# Designing a minibinder for the aspartate carbamoyltransferase catalytic subunit

The target is the catalytic subunit of aspartate carbamoyltransferase.

Target sequence: MANSLYQKHIISIAELSRAELELIVKTAGQLKAQPNPELIKHKVVASCFFEPSTRTRLSFETAIQRIGGSVIGFDNGGNTSLAKKGETLADSVRVISSYVDAFVMRHPQEGAARLASEFSNGVPVINAGDGSNQHPSQTLLDLYSIFETQGRLDNLDVAFVGDLKYGRTVHSLAQALAKFDNNRFYFVAPEALAMPDYICEELDEAGVKYQVFSDMESVIPELDILYMTRVQKERFDESEYAHIKSAYILTAAHLSDARSNLKVLHPLPRVDEITTDVDKTPHAYYFEQVENGVYAREALLALVLNESL

Starting binder sequence: MSKYARQQERLFQLWKRKAREGRDRGGLDEDEQREFIRLLRHFFSESSVRFLLDFFGIDDDDR

Predicted starting complex, target first:
């Protein structure tokens, strides 16, 4: 019997069940512990980046190769003969799907990965990011990093710090963790960057406990996970930004009262919101998060392409 | 199920019907097509909505 992700399009984190998320996380742990370069031997995966995203592309291509697959593709859709001939996305997907067993794609327009899934003639499409809409593999690597460090995805105290209004990684991770039991969320953001109403309404309907805080220092002693994001200067008046910016910068001193198991995550790149003295603490995990991105993507691809897993 | 999740599910039901071949392209009546456009604008940016409407051959010049 095929695993539940076999030949599935992976477009949105919302379309993955708790059981499917757990399967990906478990498989990522197995592959980290014991690499397996035979899992998708002889499979060819398209890596088609219609807009540049170097870290995501390299992580997917590394993952494909480490589990035994071959990669074809491009990283600048505007510079391909397909784009220069005015070919529609549908025709490009039909053509490329004739060559490959799976189609990893990134596109600047929201909904483009879902469109691709309609024209791939049954070849699974894996969304590597479609504008501001979805970035499912980022959420998967975050879940794996949480599981690896905490041993569970239930009964966690998780803070989201920074830009909660526009931060798509924050929205997706909160929505994913809401599928698990008894997680408690701590929202730490300037009022102007508060978590959107639609996310909070969804959390309320799911019975998820969350609280809003003005500073992270007061919540840090209670946390298992501290998920940091950047507060962008462009979203504020200069005087307003000067007033608030220090409240959202994490230093090693802030971590002196942290639980021993607390891990600090960040989707990277960071700018100034995590000072470099944090890097040396046992709580820093954002660089390990990068490596885990490869394992999460290995797991996803292996499950989609290997029936027996 | 949240209101947001129900709206999203409805969007993708209409999406699938609109994306299908010839007969399925005519599978949205006038009210359903207005609902589809409204849901696209609810979930996606203006730039992405223009991209999607162009893809589906929908002329929405009522501004």
């Amino acid at each position: 019997m095929a695993n539940s992700l076999y030949q599935k399009h992976i477009i949105s984190i919302a379309e993955l069940s708790r059981a499917e998320l757990e399967l990906i996380v478990k498989t990522a742990g197995q592959l980290k512990a014991q690499p397996n370069p035979e899992l998708i031997k002889h499979k060819v995966v398209a890596s088609c980046f219609f807009e540049p995203s170097t870290r995501t592309r390299l992580s997917f291509e590394t993952a494909i190769q480490r589990i035994g697959g071959s990669v074809i593709g491009f990283d600048n859709g505007g510079n391909t003969s397909l784009a220069k001939k005015g070919e529609t996305l549908a025709d490009s997907v039909r053509v490329i799907s004739s060559y490959v067993d799976a189609f990893v794609m990134r596109h600047p327009q929201e909904g483009a990965a879902r469109l691709a899934s309609e024209f791939s003639n049954g070849v699974p499409v894996i969304n590597a990011g479609d504008g501001s809409n979805q970035h499912p593999s980022q959420t998967l690597l975050d879940l794996y990093s949480i599981f690896e460090t905490q041993g569970r995805l239930d009964n966690l105290d998780v803070a989201f710090v920074g830009d909660l209004k526009y931060g798509r990684t924050v929205h997706s991770l909160a929505q994913a963790l809401a599928k698990f039991d008894n997680n408690r969320f701590y929202f730490v953001a300037p009022e102007a960057l508060a978590m959107p109403d639609y996310i909070c309404e969804e959390l309320d309907e799911a019975g998820v406990k969350y609280q809003v805080f003005s500073d992270m220092e007061s919540v840090i002693p209670e946390l298992d996970i501290l998920y940091m994001t950047r507060v962008q200067k462009e979203r504020f008046d200069e005087s307003e930004y000067a007033h608030i910016k220090s409240a959202y910068i994490l230093t090693a001193a802030h971590l002196s009262d942290a639980r021993s198991n607390l891990k600090v995550l960040h989707p990277l790149p960071r700018v100034d919101e995590i000072t470099t003295d944090v890097d040396k603490t046992p709580h820093a995990y954002y660089f390990e998060q990068v490596e885990n991105g490869v394992y999460a993507r290995e797991a996803l691809l292996a499950l989609v392409l290997n029936e027996s897993l | 199920m949240s209101k947001y999740a129900r709206q999203q599910e409805r969007l993708f039901q209409l999406w699938k019907r609109k994306a299908r071949e010839g007969r399925d392209r005519g599978g949205l009546d006038e009210d359903e097509q207005r609902e589809f456009i409204r849901l696209l604008r609810h979930f996606f940016s203006e730039s992405s909505v223009r991209f999607l409407l162009d893809f589906f051959g929908i002329d929405d010049d009522d501004r």

Every structure and binding effect described here is a computed estimate, presumably a sensible one, and none has been measured.

## The helices around target L115

Step 1 applies F12K+F51N+F55V to the starting binder, and the variant ranks far worse. In the template, meaning the best design so far, binder F12 on helix 1 lies against target R114. On helix 3, binder F51 meets target H107, Q109, A112 and L115, while binder F55 covers target A90, L115 and F119.

The variant cannot be placed reliably on the target. Losing so much aromatic surface is a plausible cause, though no single swap can be blamed. The starting design remains the template.

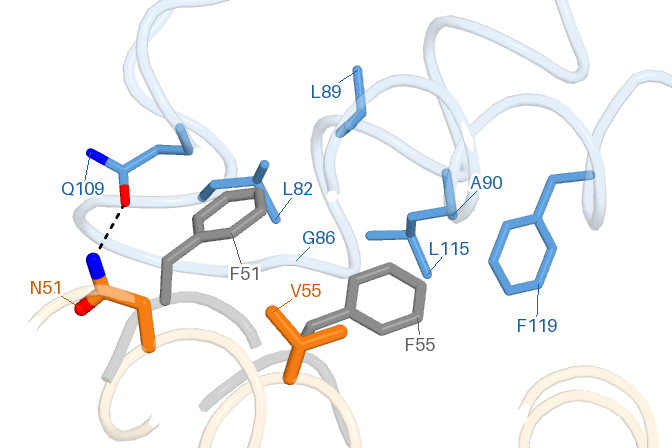
Binder F51N and F55V near target L89, A90, Q109, L115 and F119, with old side chains in gray, new ones in orange and target residues in blue. Dashes in these pictures mark polar contacts in a single prediction; the text follows the consensus of the predictions, so the two can differ.

Step 2, A19Y+S48D+F55K, is predicted to weaken binding greatly. Binder A19 originally touches target E118, and binder S48 hydrogen-bonds with target Q109 and E110. No dependable binding mode emerges for the variant. Aspartate at 48 may be repelled by target E110, but its effect cannot be separated from the added bulk at 19 or the lysine at 55. None of these swaps is kept.

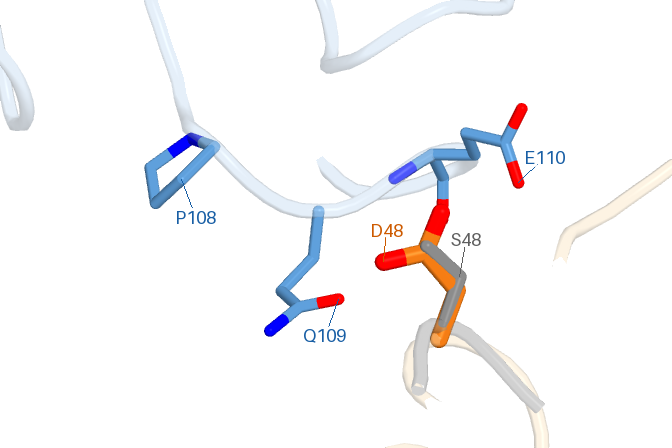
Binder S48D beside target P108, Q109 and E110, with the variant superimposed on the earlier design's pose.

In step 3, L52Q underperforms in silico by a wide margin. The binder's leucine rests on target G111 and L115, whereas glutamine hydrogen-bonds to the backbone of target E110. Binder S45 and S48 each lose a hydrogen bond to that glutamate, and binder W15 trades target G111 for E118. Even with a new salt bridge from binder R20 to target E118, a polar amide seems a poor substitute for leucine on this nonpolar patch. The template keeps L52.

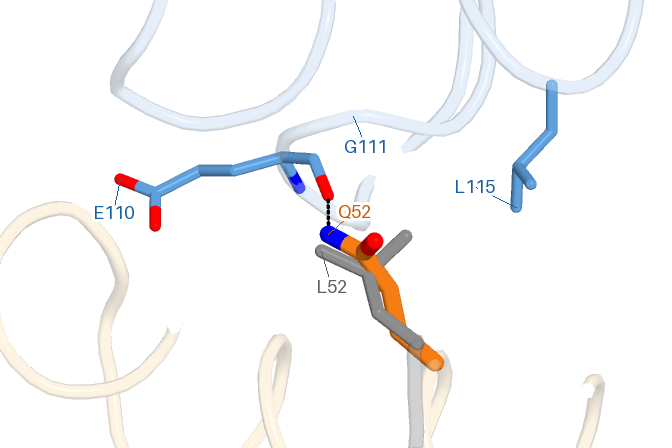
Binder L52Q with target E110, G111 and L115.

## Helix 1 beside target R114 and E118

Step 4 makes the swap F12A, which ranks far worse. Alanine has no lasting contact with the target, so the packing against target R114 disappears, and binder S45 also loses a hydrogen bond to target E110. An aromatic ring can lie along an arginine's aliphatic chain or its flat, charged end, and a methyl group is probably too small to replace it.

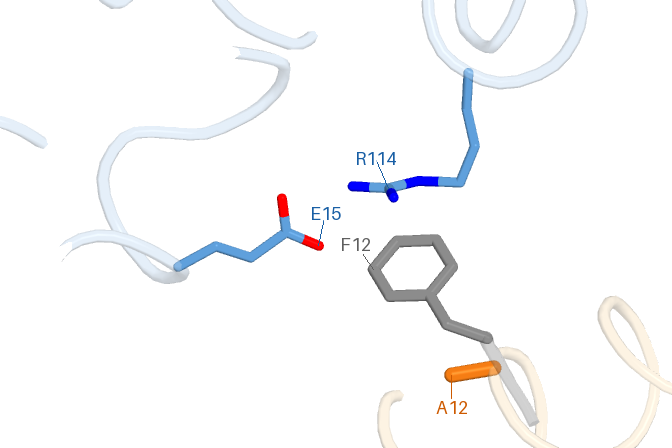
Binder F12A with target E15 and R114.

For K16E, in step 5, the predicted effect is negative. Binder K16 only grazes target E118, and the new glutamate holds no consistent contact. Binder A19 loses touch with target E118, although the backbone of binder M1 gains a hydrogen bond to target E205. Charges act at a distance, so turning a positive side chain negative near target E118 may be costly even with little direct contact.

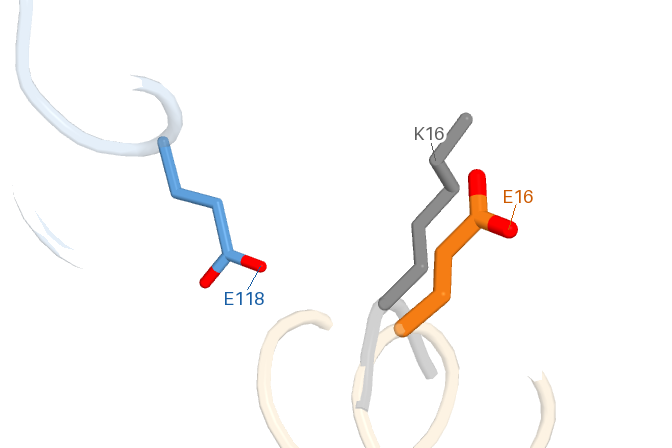
Binder K16E beside target E118.

With F12P in step 6, the binder is predicted to bind much worse. The ring that lay on target R114 is removed, and the variant's position on the target is uncertain. Proline also lacks the backbone NH needed for helical hydrogen bonding, so it may distort helix 1. The template is still the starting sequence.

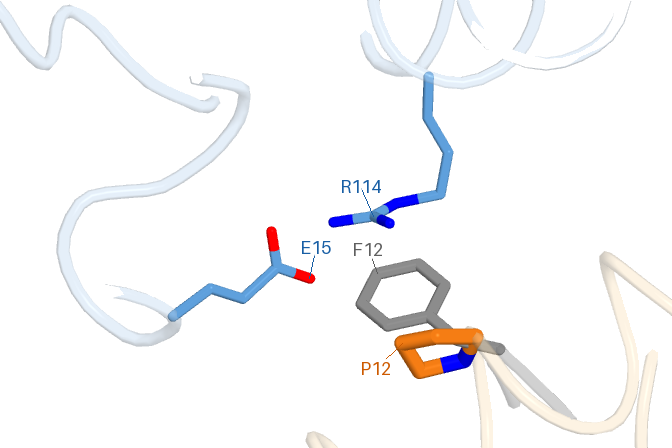
Binder F12P with target E15 and R114.

## The loop and helix around target E110

Step 7 combines M1Q+F44K+F55I and ranks far worse. In the template, binder M1 just brushes target E205, the binder's loop residue F44 sits against target E110 and N133, and binder F55 lies on the patch around target L115. The variant yields no trustworthy complex, so its contacts cannot tell us which swap matters most. All are dropped.

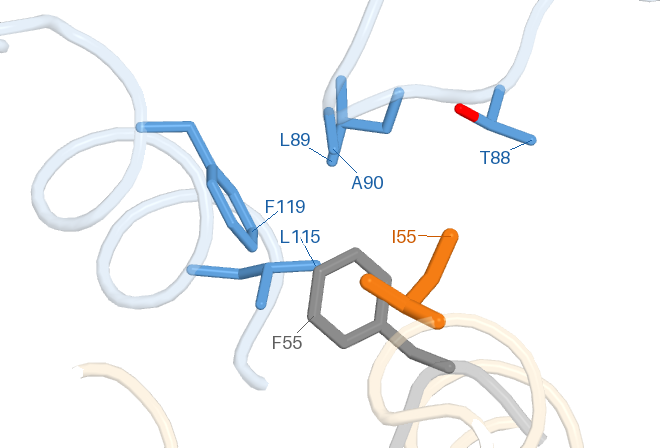
Binder F55I among target T88, L89, A90, L115 and F119.

Step 8, F44H alone, has a strongly negative predicted effect. Histidine keeps the contact with target E110 but gives up target N133, and binder S45 and S48 each lose a hydrogen bond to target E110. The larger, less polar phenylalanine may help hold the loop where these serines can bond, and it stays in the template.

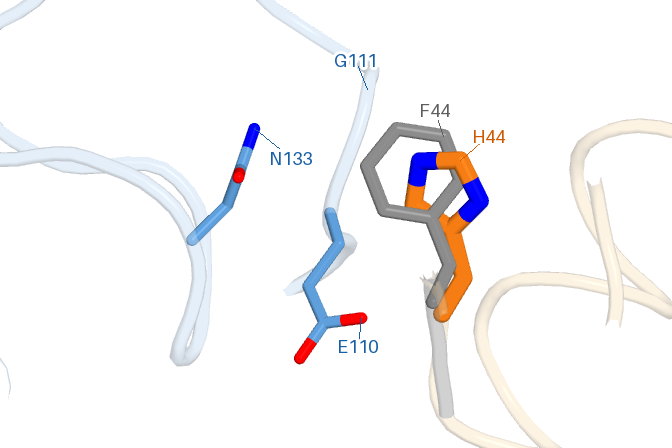
Binder F44H with target E110, G111 and N133.

Step 9 introduces L52F, which is predicted to weaken binding. The ring retains leucine's contacts with target G111 and L115 and adds target E110. Elsewhere, binder K16 and R20 engage target E118, and binder F44 reaches target G111.

However, binder F51 loses target A112 and L115, and binder S48 loses a hydrogen bond to target E110. The extra bulk probably displaces its neighbours, a reminder that new contacts need not mean a better fit. The swap is discarded.

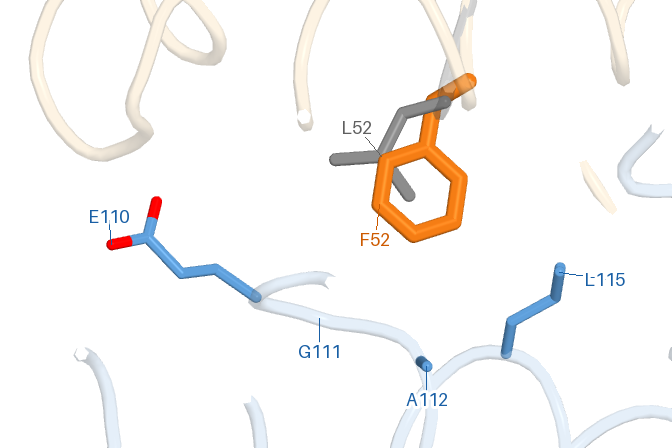
Binder L52F with target E110, G111, A112 and L115.

## The binder's N-terminus and the helical face

In step 10, S2T+F12Y+Q13E outperforms the template in silico. Binder S2 touches target E202 and makes a backbone hydrogen bond to target E205. Its replacement, T2, lies against target E201, E202 and E205, while the backbone of binder M1 now bonds to target E205. Binder Y12 keeps an aromatic ring on target R114, and position 13 has no persistent target contact before or after.

Threonine's extra methyl group may improve the fit against this acidic helix, but the swaps arrive together and none can take the credit. This variant becomes the template.

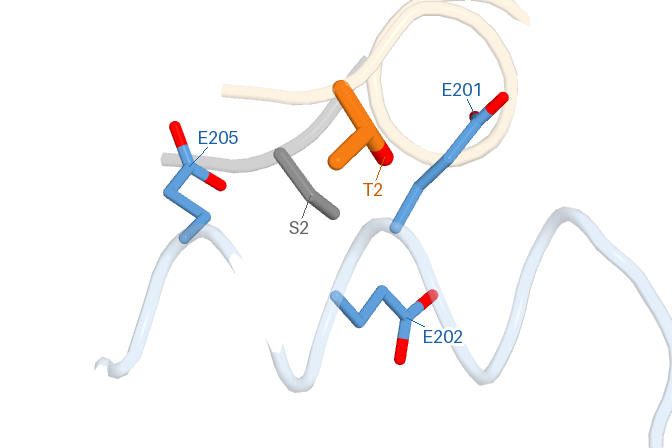
Binder S2T with target E201, E202 and E205.

Step 11 adds Y4D+L52F+F55N to the new template, and the result ranks worse. Binder Y4 leans on target Y198, whereas D4 finds no stable partner, and nearby binder M1 and T2 lose contacts with the acidic helix. Binder F52 touches only target G111. Binder N55 leaves target F119, meets target T88 and L115, and hydrogen-bonds to the backbone of target L89 and A90.

The loosened N-terminus and L52F, already unfavourable alone, may outweigh any benefit from those bonds. The template is unchanged.

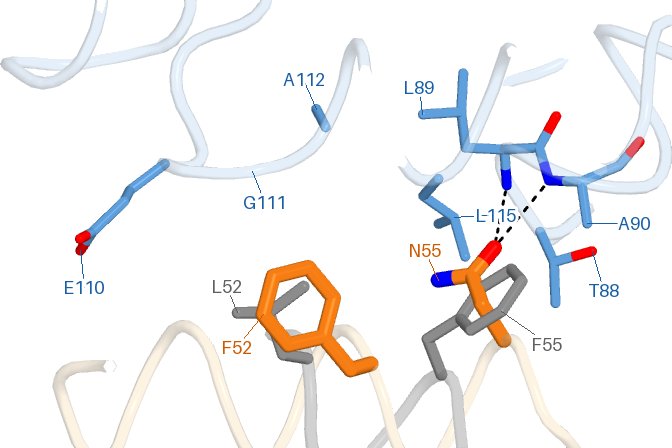
Binder F55N and L52F with target T88, L89, A90, E110, G111, A112 and L115.

T2Y, in step 12, is predicted to bind worse. Of threonine's partners, target E201, E202 and E205, tyrosine keeps only the last, and binder M1 loses its backbone hydrogen bond there. The ring is probably too large to sit as closely as serine or threonine, so T2 is retained.

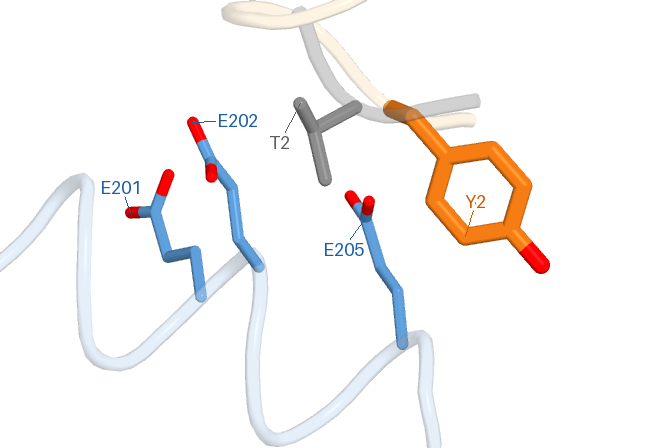
Binder T2Y with target E201, E202 and E205.

## The ends of helix 3

Step 13, S48A, underperforms in silico. Alanine still touches target E110, but the serine's hydrogen bonds to target Q109 and E110 vanish, as does the bond from binder S47 to target Q109. Contacts also shift at the binder's N-terminus and along helix 1. The hydroxyl appears to support a polar network that alanine cannot maintain, and the template keeps S48.

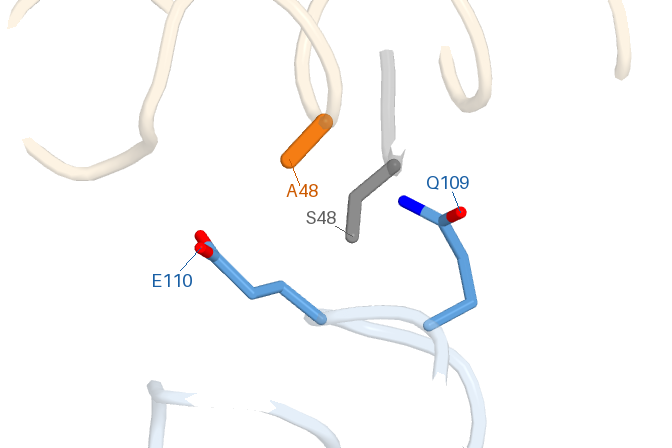
Binder S48A with target Q109 and E110.

Step 14, F55E, is predicted to strengthen binding. Where phenylalanine covers target A90, L115 and F119, glutamate lies along target T88, L89 and L115 and hydrogen-bonds to the backbone of target L89 and A90. Binder A19 gains target F119 and binder F51 gains target L89, while binder F51 and L52 both release target L115.

Target L89 and A90 begin a helix, where free backbone NH groups and the helix dipole tend to favour a negative charge. Glutamate probably caps this helix end. Asparagine makes similar bonds in step 11 without the charge, and the side chains of valine, isoleucine and lysine cannot accept them, though each of those was tested only alongside other swaps. F55E is carried forward.

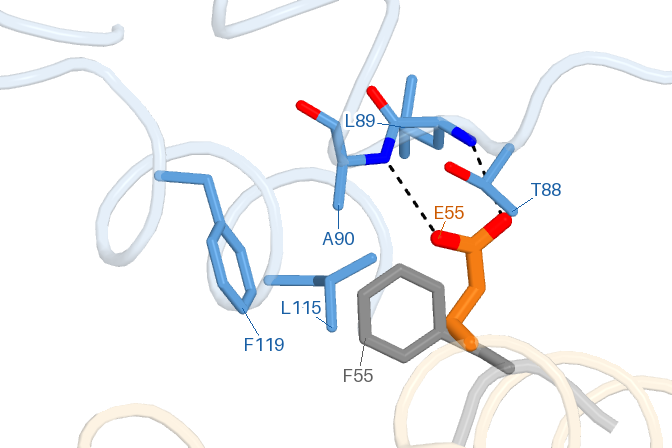
Binder F55E with target T88, L89, A90, L115 and F119.

## The interface as a whole

The best design carries S2T+F12Y+Q13E+F55E. It ranks far better than the starting binder, and its interface is predicted with confidence.

Final binder sequence: MTKYARQQERLYELWKRKAREGRDRGGLDEDEQREFIRLLRHFFSESSVRFLLDEFGIDDDDR

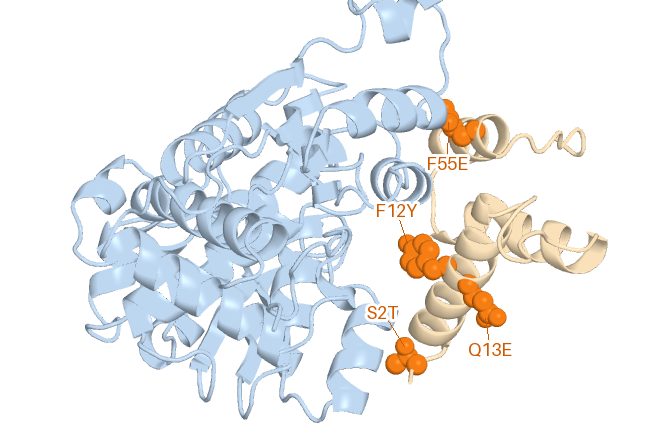
The final complex, with the target in pale blue, the binder in pale orange and side chains that differ from the start as orange spheres.

On binder helix 1, the predictions favour an aromatic residue at 12 against target R114. Around target Q109 to G111, they favour phenylalanine at binder position 44, a hydrogen-bonding serine at 48 and leucine at 52. At binder position 55 they prefer glutamate, which reaches the backbone of target L89 and A90, and at position 2 a compact threonine beside the acidic helix. Binder Y4, W15, A19, F51 and F56 supply further packing, and R20, S45 and S47 add polar contacts, but none of these was varied alone.

The predictions argue against alanine or proline at binder position 12, a negative charge at 16, histidine at 44, removal of the hydroxyl at 48, a polar or bulkier residue at 52, and a large ring at 2.